Antibody Fv variants against a four-helix bundle protein

The starting design is an antibody Fv modelled against the helices of a four-helix bundle protein from Croceivirga radicis. All structures and binding changes here are computational predictions, not laboratory measurements.

Target: MSSQAYSNLPVYQKSLALKDLSAAVAHYFAKDYSNYKLSRTASLRDVIANSLITDTSLIIASIENASNATCSASRARNASQINIIIRNLLSYCNGLEKDGVKEREYLNLLRFELKAFRKSFKVWRKSILK

Starting design: VH: QVQLQQSDAELVKPGASVKISCKASGYDITRTFMHWVKQKPEQGLEWIGYIYPLLDIIKYNEKFKGKATLTADKSSSTAYMQLNSLTSEDSAVYFCKMSSFHYWGQGTTLTVSS VL: DIVMTQSQKFMSTSLGNRVSVTCKASQNVNILLAWFQQKPGQSPKTLIYSASSRHSGVPDRFTGSGSGTDFTLTINNVQSEDLAEYFCQQELRVPHTFGGGTKLEIK

Computed backbone of the complex, before any changes:
């Protein structure tokens, strides 16, 4: 029924928004992500589109795992994983831009949301590593 | 608290159209995928499609192209699915599902009878 | 389309036992797999998302495991309220296909 304690966290809500935005933006630069043809001849854009979807889903899982963790080592591992994924998402945006993606305003929207997520993440990280 | 409330059951005649609503509370529906799912009695679940209102992204299962039309009204926080040219094969329970929070609506039963 | 196969249509068990429901994808879906519970006359309820993440309010006796193509939902210490049908769904590729379901009976 109602969400539990971590569902009200700003970092969690921004991770949900980031995941859905990432999947939506991938629509405009990797047409095949919505079709069943990608695995045979995956392009850079198709690979990045898949990675946007899977990496942002992993962020959400990591926030859940850290929120349910009983020891600081587990919380630190999950926070470190999120930090790595943030770097990867920025790299995907840069890679698409260098590849000449025409949907640059959608990349900028994704970068903006990622920066907002990172700000919330840094606050939350401090709270769980105390 | 995030919740999804679907419109009431419908009894309609073949050939008609119906519009099923799914009202979201507690979350901005423009920033999530709203999915629609069909379930006939004693049968499995079929994914119909989704809508992402912020960017006007709509995708359909090929099986439902031409049958279903997905829309959303941002001001009322409501997603809609219209089903056209109804036949008895369209009699089912239809669910909306929010991609964020992984919540399901309560379902809307559609009965198409002559 | 990615085909999701739940090879066991029916399973029967006793209270307190452990059961495992399997789901196999025809292609790699990474961790983008969800498990749902559906009781008669009700809407589906999300148990597990992202292969192993337990949805809010779901008892600890439900666990999800696997990645890629082979996934398992494990129910420990089965309770009478676990009488339901269990579905998997992949969420990586449109159409987001469901498994055929596994009905759990409790004697």
């Amino acid at each position: 029924m109602s969400s539990q304690a971590y569902s009200n966290l700003p970092v969690y809500q921004k991770s949900l928004a980031l995941k859905d935005l990432s999947a939506a933006v991938a629509h405009y630069f990797a047409k095949d992500y919505s079709n069943y043809k990608l695995s045979r001849t995956a392009s850079l854009r198709d690979v990045i589109a898949n990675s946007l979807i899977t990496d942002t889903s992993l962020i959400i899982a990591s926030i859940e795992n850290a929120s349910n963790a009983t020891c600081s080592a587990s919380r630190a591992r999950n926070a470190s994983q999120i930090n790595i994924i943030i770097r990867n998402l920025l790299s995907y945006c840069n890679g698409l831009e260098k590849d000449g993606v025409k949907e640059r305003e959608y990349l900028n929207l994704l970068r903006f949301e990622l920066k907002a997520f990172r700000k919330s993440f840094k606050v939350w990280r401090k709270s769980i590593l105390k | 608290q995030v919740q999804l409330q679907q419109s009431d059951a419908e009894l309609v005649k073949p050939g008609a159209s119906v519009k099923i609503s799914c009202k979201a509370s507690g979350y901005d529906i423009t920033r999530t995928f709203m999915h629609w799912v069909k379930q006939k009695p004693e049968q499995g679940l079929e994914w119909i499609g989704y809508i992402y209102p912020l960017l006007d992204i709509i995708k359909y299962n090929e099986k439902f192209k031409g049958k279903a039309t997905l829309t959303a009204d941002k001001s009322s926080s409501t997603a809609y699915m219209q089903l056209n040219s109804l036949t008895s094969e369209d009699s089912a329970v239809y669910f909306c599902k929010m991609s964020s929070f992984h919540y399901w609506g309560q379902g809307t039963t559609l009965t198409v009878s002559s | 389309d990615i085909v999701m196969t739940q090879s066991q249509k029916f399973m029967s068990t006793s209270l307190g036992n452990r059961v495992s429901v399997t789901c196999k994808a025809s292609q790699n879906v990474n961790i983008l797999l969800a498990w749902f519970q559906q009781k008669p006359g009700q809407s589906p309820k999300t148990l597990i998302y992202s292969a192993s993440s337990r949805h809010s309010g779901v008892p600890d006796r439900f666990t999800g495991s696997g990645s890629g193509t082979d996934f398992t939902l494990t129910i420990n210490n089965v309770q009478s309220e676990d009488l339901a049908e269990y579905f998997c769904q992949q969420e990586l590729r449109v159409p987001h296909t469901f498994g055929g379901g596994t009905k759990l009976e409790i004697k």

Antibody residues carry HC (heavy chain) or LC (light chain) and are numbered sequentially along each chain; unprefixed residues belong to the target. The HC loops cover the stretch from Tyr12 to Tyr28, with HC Thr32, HC Ser99 and HC Ser100 hydrogen-bonding to Asp20. The LC lies along the helix running from Asn50 to Glu64.

1. HC I57D changes a CDR-H2 isoleucine that rests against Ala24, His27 and Tyr28. The edit is predicted to be neutral and is not kept. HC Asp57 contacts only His27, but hydrogen-bonds to it, which may offset the lost nonpolar packing.

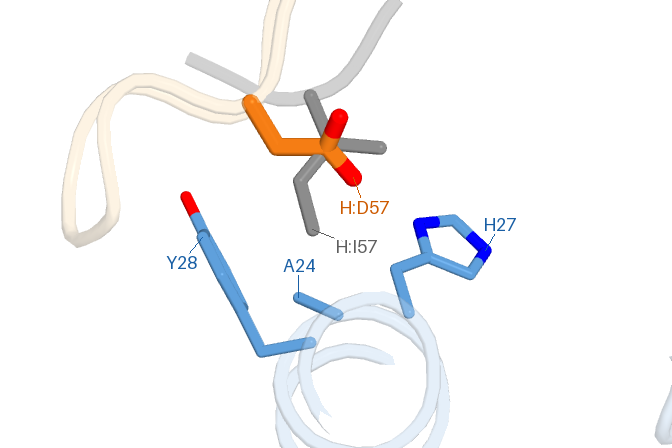
HC I57D beside Ala24, His27 and Tyr28, with the old side chain gray, the new one orange and target residues blue, as in all close-ups. The close-ups each come from a single predicted structure, whose polar contacts are dashed; only those that persist from model to model count as bonds in the text.

2. HC K59H replaces a CDR-H2 lysine lying against His27, and HC S99A a CDR-H3 serine bonded to Asp20. The mutant is a poorer predicted binder. HC His59 has no lasting target contact, and HC Ala99, lacking a hydroxyl, only grazes Asp20. Either loss could be responsible.

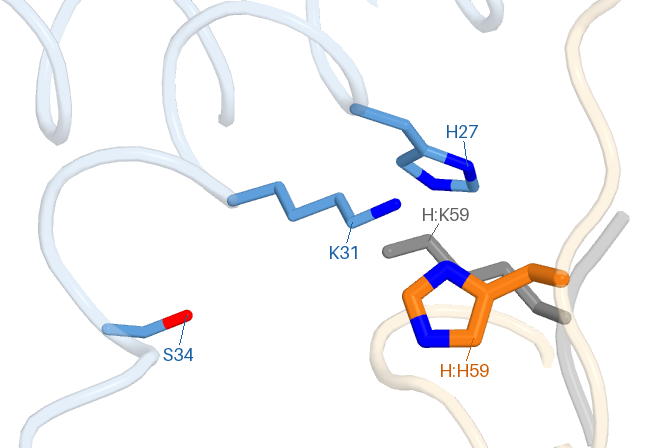
HC K59H with His27, Lys31 and Ser34.

3. HC Y27I alters a CDR-H1 tyrosine that skims Gln13, Leu16 and Ala17. LC R93H replaces a CDR-L3 arginine that contacts Tyr33 and hydrogen-bonds to Asn50. The pair is predicted to be deleterious. Neither new residue engages the target steadily, and contacts gained elsewhere on the LC apparently fail to compensate. Histidine may be too short to reach Asn50.

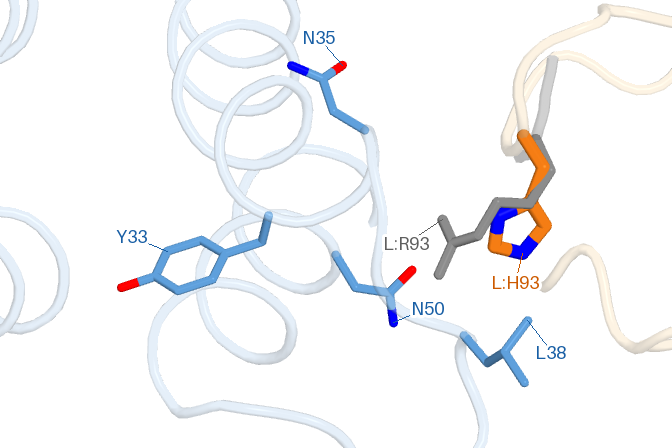
LC R93H with Tyr33, Asn35, Leu38 and Asn50.

4. HC L55Q changes a CDR-H2 leucine that nestles against Ala24, Tyr28 and Tyr106, its backbone bonded to Tyr28. HC S100E changes a CDR-H3 serine that touches Leu16 and bonds to Asp20. This mutant is expected to be a far weaker binder. It has no reliable modelled placement, so its contacts are unknown. Glutamate might repel Asp20, and glutamine might suit the nonpolar patch badly.

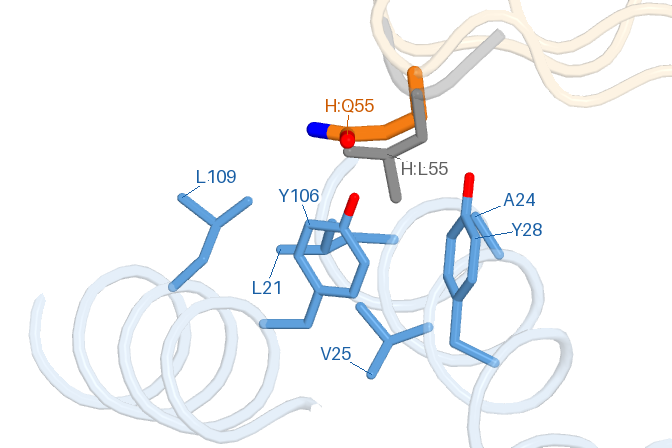
HC L55Q, laid onto the earlier design's pose, with Leu21, Ala24, Val25, Tyr28, Tyr106 and Leu109.

5. HC S99K and HC S100Y replace both CDR-H3 serines that bond to Asp20. Together they are predicted to be strongly deleterious. Again the complex cannot be modelled with confidence. Although lysine could complement the aspartate's charge, there is probably too little room for both bulky side chains.

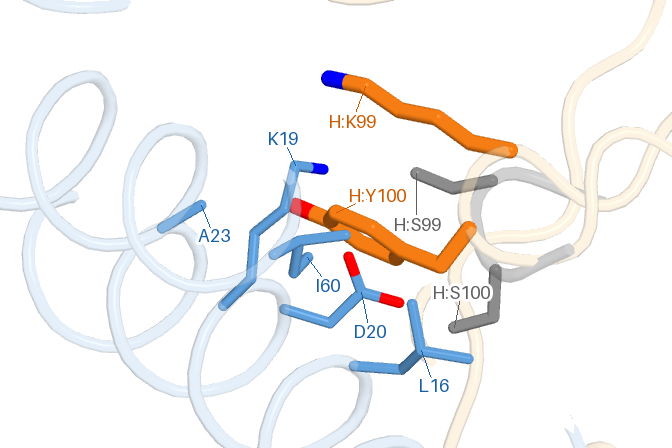
HC S99K and HC S100Y, laid onto the earlier design's pose, with Leu16, Lys19, Asp20, Ala23 and Ile60.

6. HC L55I revisits the leucine beside Ala24, Tyr28 and Tyr106, while LC I31M changes a CDR-L1 isoleucine touching Leu58. Predicted binding is about the same, and neither edit is kept. HC Ile55 retains only Tyr106, and LC Met31 finds no stable partner. The lost contacts seem to contribute little.

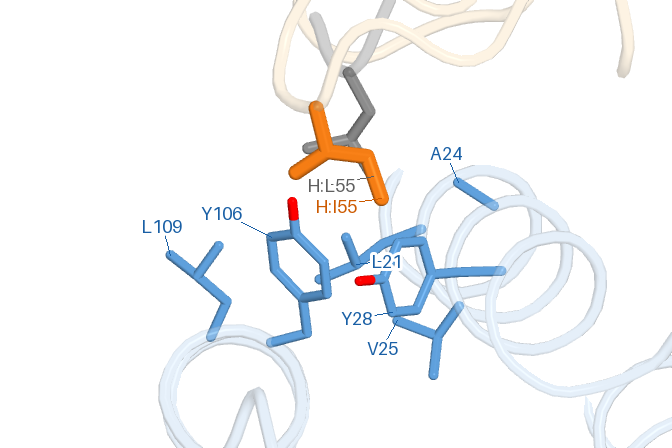
HC L55I with Leu21, Ala24, Val25, Tyr28, Tyr106 and Leu109.

7. HC Y27V shrinks the tyrosine at the fringe of Gln13, Leu16 and Ala17. It is predicted to be neutral, leaving the starting design as the best design so far. HC Val27 makes no persistent contact, so the ring appears dispensable. This points toward LC R93H as the liability in mutant 3, although that mutant had isoleucine here.

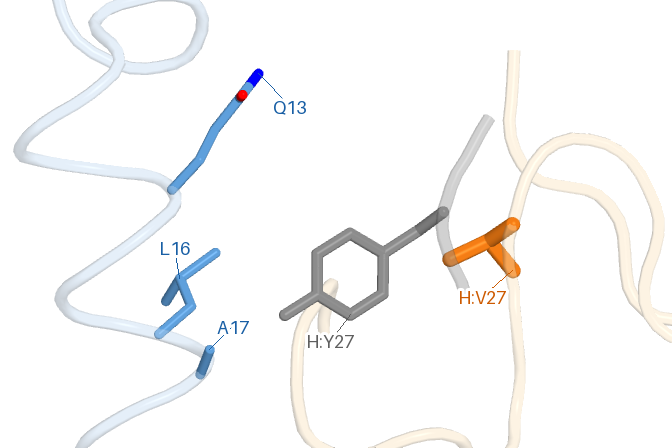
HC Y27V with Gln13, Leu16 and Ala17.

8. HC F101Q replaces a CDR-H3 phenylalanine lying on Tyr12 and Leu16, and LC L32E a CDR-L1 leucine lying on Ile53 and Thr54. The mutant is expected to be a much stronger binder and becomes the best design so far. HC Gln101 hydrogen-bonds to Gln13. LC Glu32 forms a salt bridge with Lys19 and a hydrogen bond with Ser57 while still touching Ile53. The Fv shifts, bringing HC Leu54 and HC Leu55 onto Leu109 and parting LC Tyr49 from Glu64. Polar side chains plausibly satisfy target groups that the hydrophobic ones could not, but neither edit is tested alone.

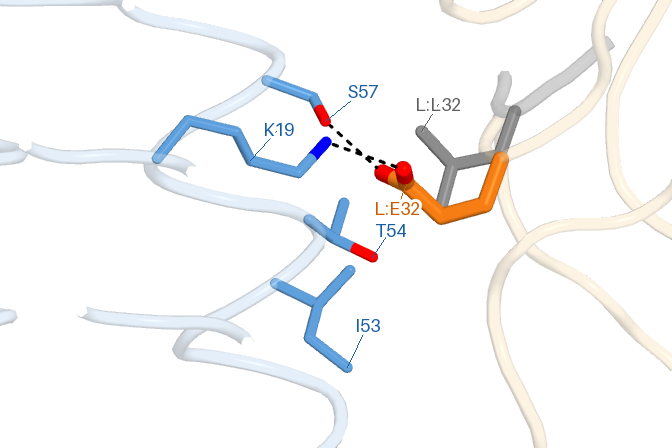
LC L32E with Lys19, Ile53, Thr54 and Ser57.

9. LC R93K changes an arginine that, in the shifted pose, only brushes Lys31 and Asn50. The edit is predicted to be neutral and is set aside. LC Lys93 keeps the positive charge and hydrogen-bonds to Asn50, which appears insufficient by itself.

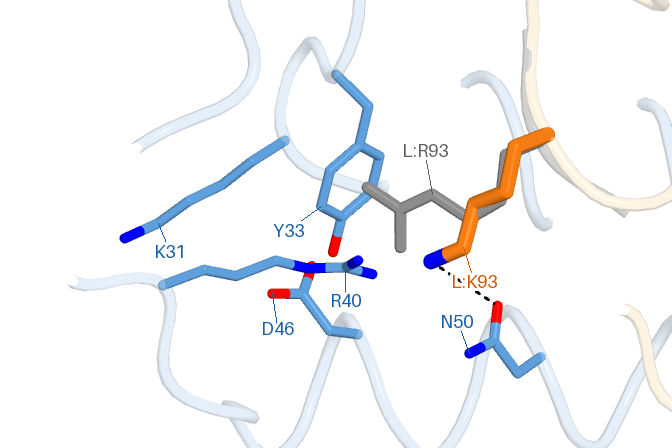
LC R93K with Lys31, Tyr33, Arg40, Asp46 and Asn50.

10. LC S52T adds a methyl group to a CDR-L2 serine with no regular target contact. Predicted binding is essentially unchanged, and the serine stays. The threonine is likewise uninvolved. HC Ser99 loses its bond to Asp20, at no evident cost.

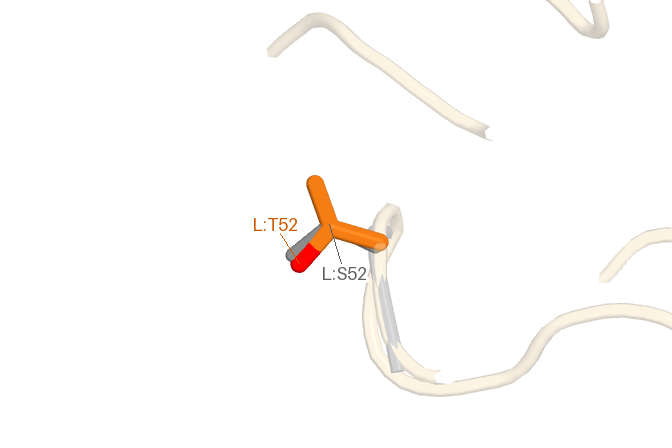
LC S52T, with no target residue near enough to draw.

11. LC Y49N replaces a framework tyrosine that now bonds to Tyr12 and rests on Ile60. LC L92Y replaces a CDR-L3 leucine touching Asn50 and Ile53. The result is a poorer predicted binder. LC Asn49 merely grazes Glu64, and LC Tyr92 skims Ser34, Tyr36 and Asn50. The pose moves, drawing HC Tyr50 and HC Lys59 off His27. Lost packing on Ile53 and Ile60 may explain the decline.

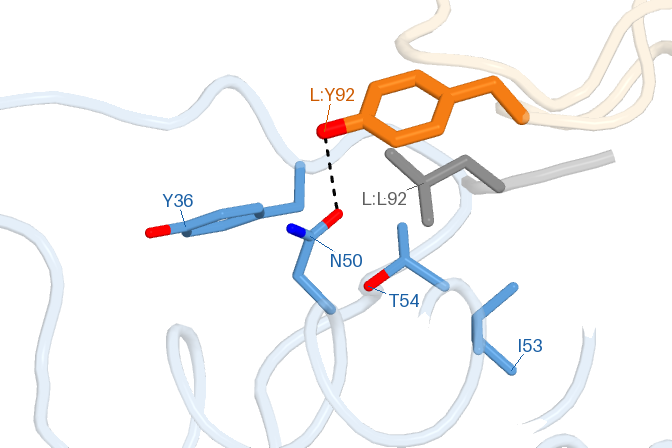
LC L92Y with Tyr36, Asn50, Ile53 and Thr54.

12. HC R31A truncates a CDR-H1 arginine that forms a salt bridge with Glu113. The edit is predicted to be neutral and is not adopted. HC Ala31 scarcely reaches Asp20, and the contacts with Leu109 also lapse. The salt bridge may be worth little because water competes for both charges.

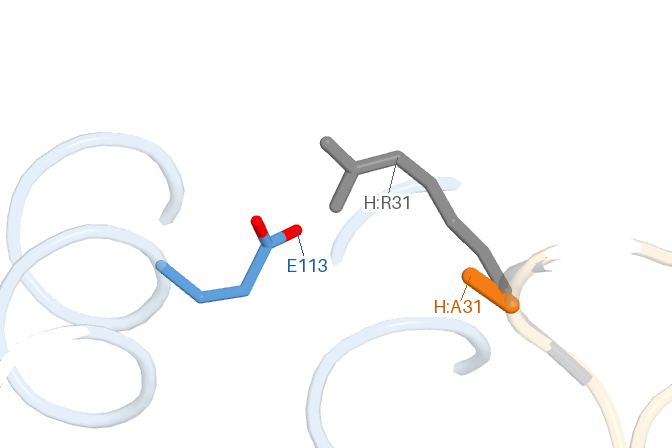
HC R31A with Glu113.

13. LC R93K, at the arginine brushing Lys31 and Asn50, is combined with LC H96P, at a CDR-L3 histidine marginally touching His27. The pair is predicted to be beneficial and is carried forward. LC Lys93 again bonds to Asn50, while LC Pro96 has no steady target contact. The LC Leu92 backbone gains a hydrogen bond to His27, and LC Tyr49 regains one to Glu64. Given mutant 9, proline likely contributes, alone or with the lysine, perhaps by restraining the loop.

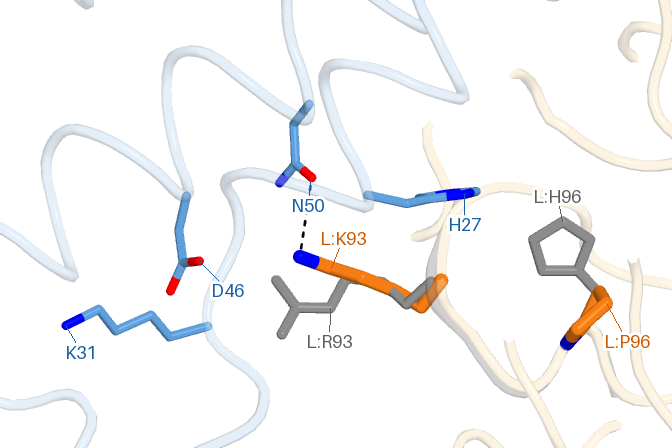
LC R93K and LC H96P with His27, Lys31, Asp46 and Asn50.

14. HC F33S replaces a CDR-H1 phenylalanine that covers Asp20, Ala23 and Ala24. This mutant is a better predicted binder and becomes the best design so far. HC Ser33 hydrogen-bonds to Asp20 through both backbone and side chain. HC Tyr50 now settles against Ala24, exchanging its bond to His27 for one to the Ala24 backbone. A hydroxyl probably suits the carboxylate better than a nonpolar ring does, and leaves room for the tyrosine.

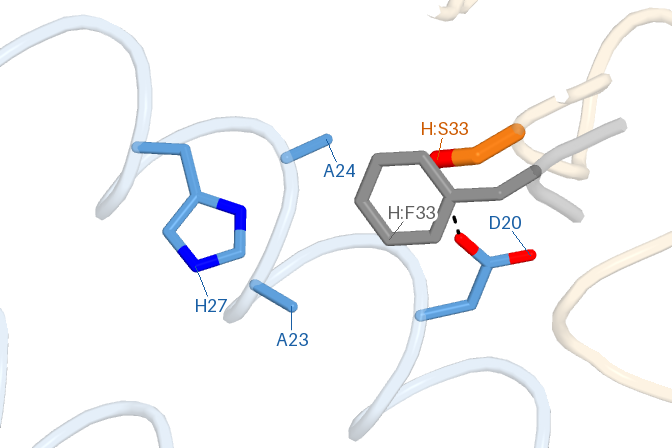
HC F33S with Asp20, Ala23, Ala24 and His27.

15. HC S99G removes a side chain that by now hardly touches Asp20. It is predicted to be neutral and is not retained. Glycine makes similarly faint contact, suggesting that other residues satisfy Asp20 in this pose.

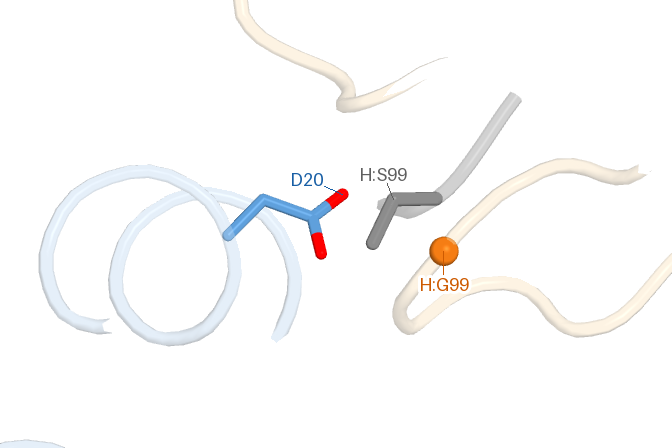
HC S99G with Asp20.

16. HC Y50I changes the CDR-H2 tyrosine that bonds to the Ala24 backbone and lies against Ala24 and His27. HC L55F enlarges the leucine now touching Glu105, Tyr106 and Leu109. The mutant is expected to be a weaker binder. HC Phe55 keeps the same partners, whereas HC Ile50 retains only its packing on Ala24. HC Lys59 loses a bond to the His27 backbone, and HC Arg31 its salt bridge. The missing tyrosine is a plausible cause, though the larger HC Phe55 could also displace the loop.

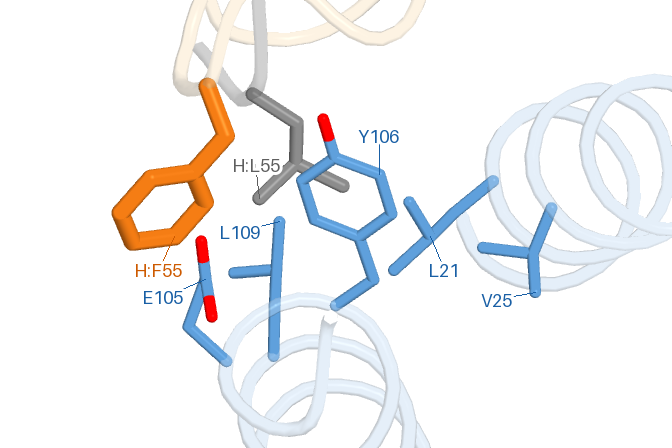
HC L55F with Leu21, Val25, Glu105, Tyr106 and Leu109.

The best design overall is mutant 14, which carries HC F33S, HC F101Q, LC L32E, LC R93K and LC H96P. It has a confidently modelled interface and is a far better predicted binder than the starting design.

Final design: VH: QVQLQQSDAELVKPGASVKISCKASGYDITRTSMHWVKQKPEQGLEWIGYIYPLLDIIKYNEKFKGKATLTADKSSSTAYMQLNSLTSEDSAVYFCKMSSQHYWGQGTTLTVSS VL: DIVMTQSQKFMSTSLGNRVSVTCKASQNVNIELAWFQQKPGQSPKTLIYSASSRHSGVPDRFTGSGSGTDFTLTINNVQSEDLAEYFCQQELKVPPTFGGGTKLEIK

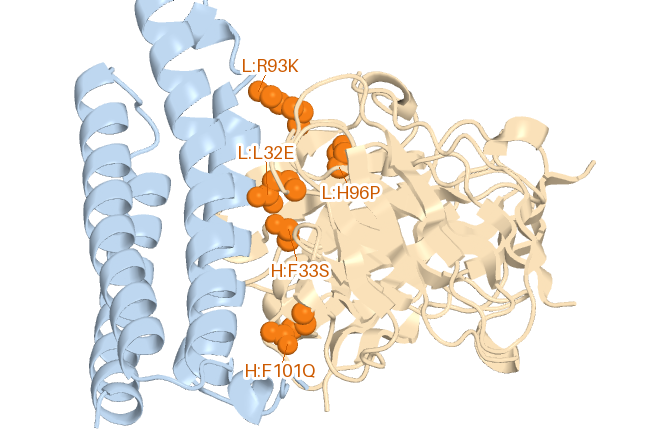
The whole final complex, with the target pale blue, the binder pale orange and side chains that differ from the start as orange spheres.

Against this target, the predictions favor a polar center with nonpolar packing around it. Asp20 is best met by small hydrogen-bond donors at HC 32, 33 and 100. The largest predicted gain pairs glutamine at HC 101, facing Gln13, with glutamate at LC 32, facing Lys19 and Ser57. Lysine at LC 93, reaching Asn50, is favored in company with proline at LC 96.

Around this center, the favored design keeps HC Tyr50 on Ala24 and His27, HC Lys59 at His27, an aliphatic residue at HC 55 against Tyr106, LC Tyr49 on Ile60 and LC Leu92 on Ile53. Bulky or acidic CDR-H3 residues beside Asp20, histidine at HC 59 or LC 93, and loss of either tyrosine are best avoided, although each is tested only alongside another edit. Changes at HC 27, HC 31 and LC 52 make little predicted difference when tried singly.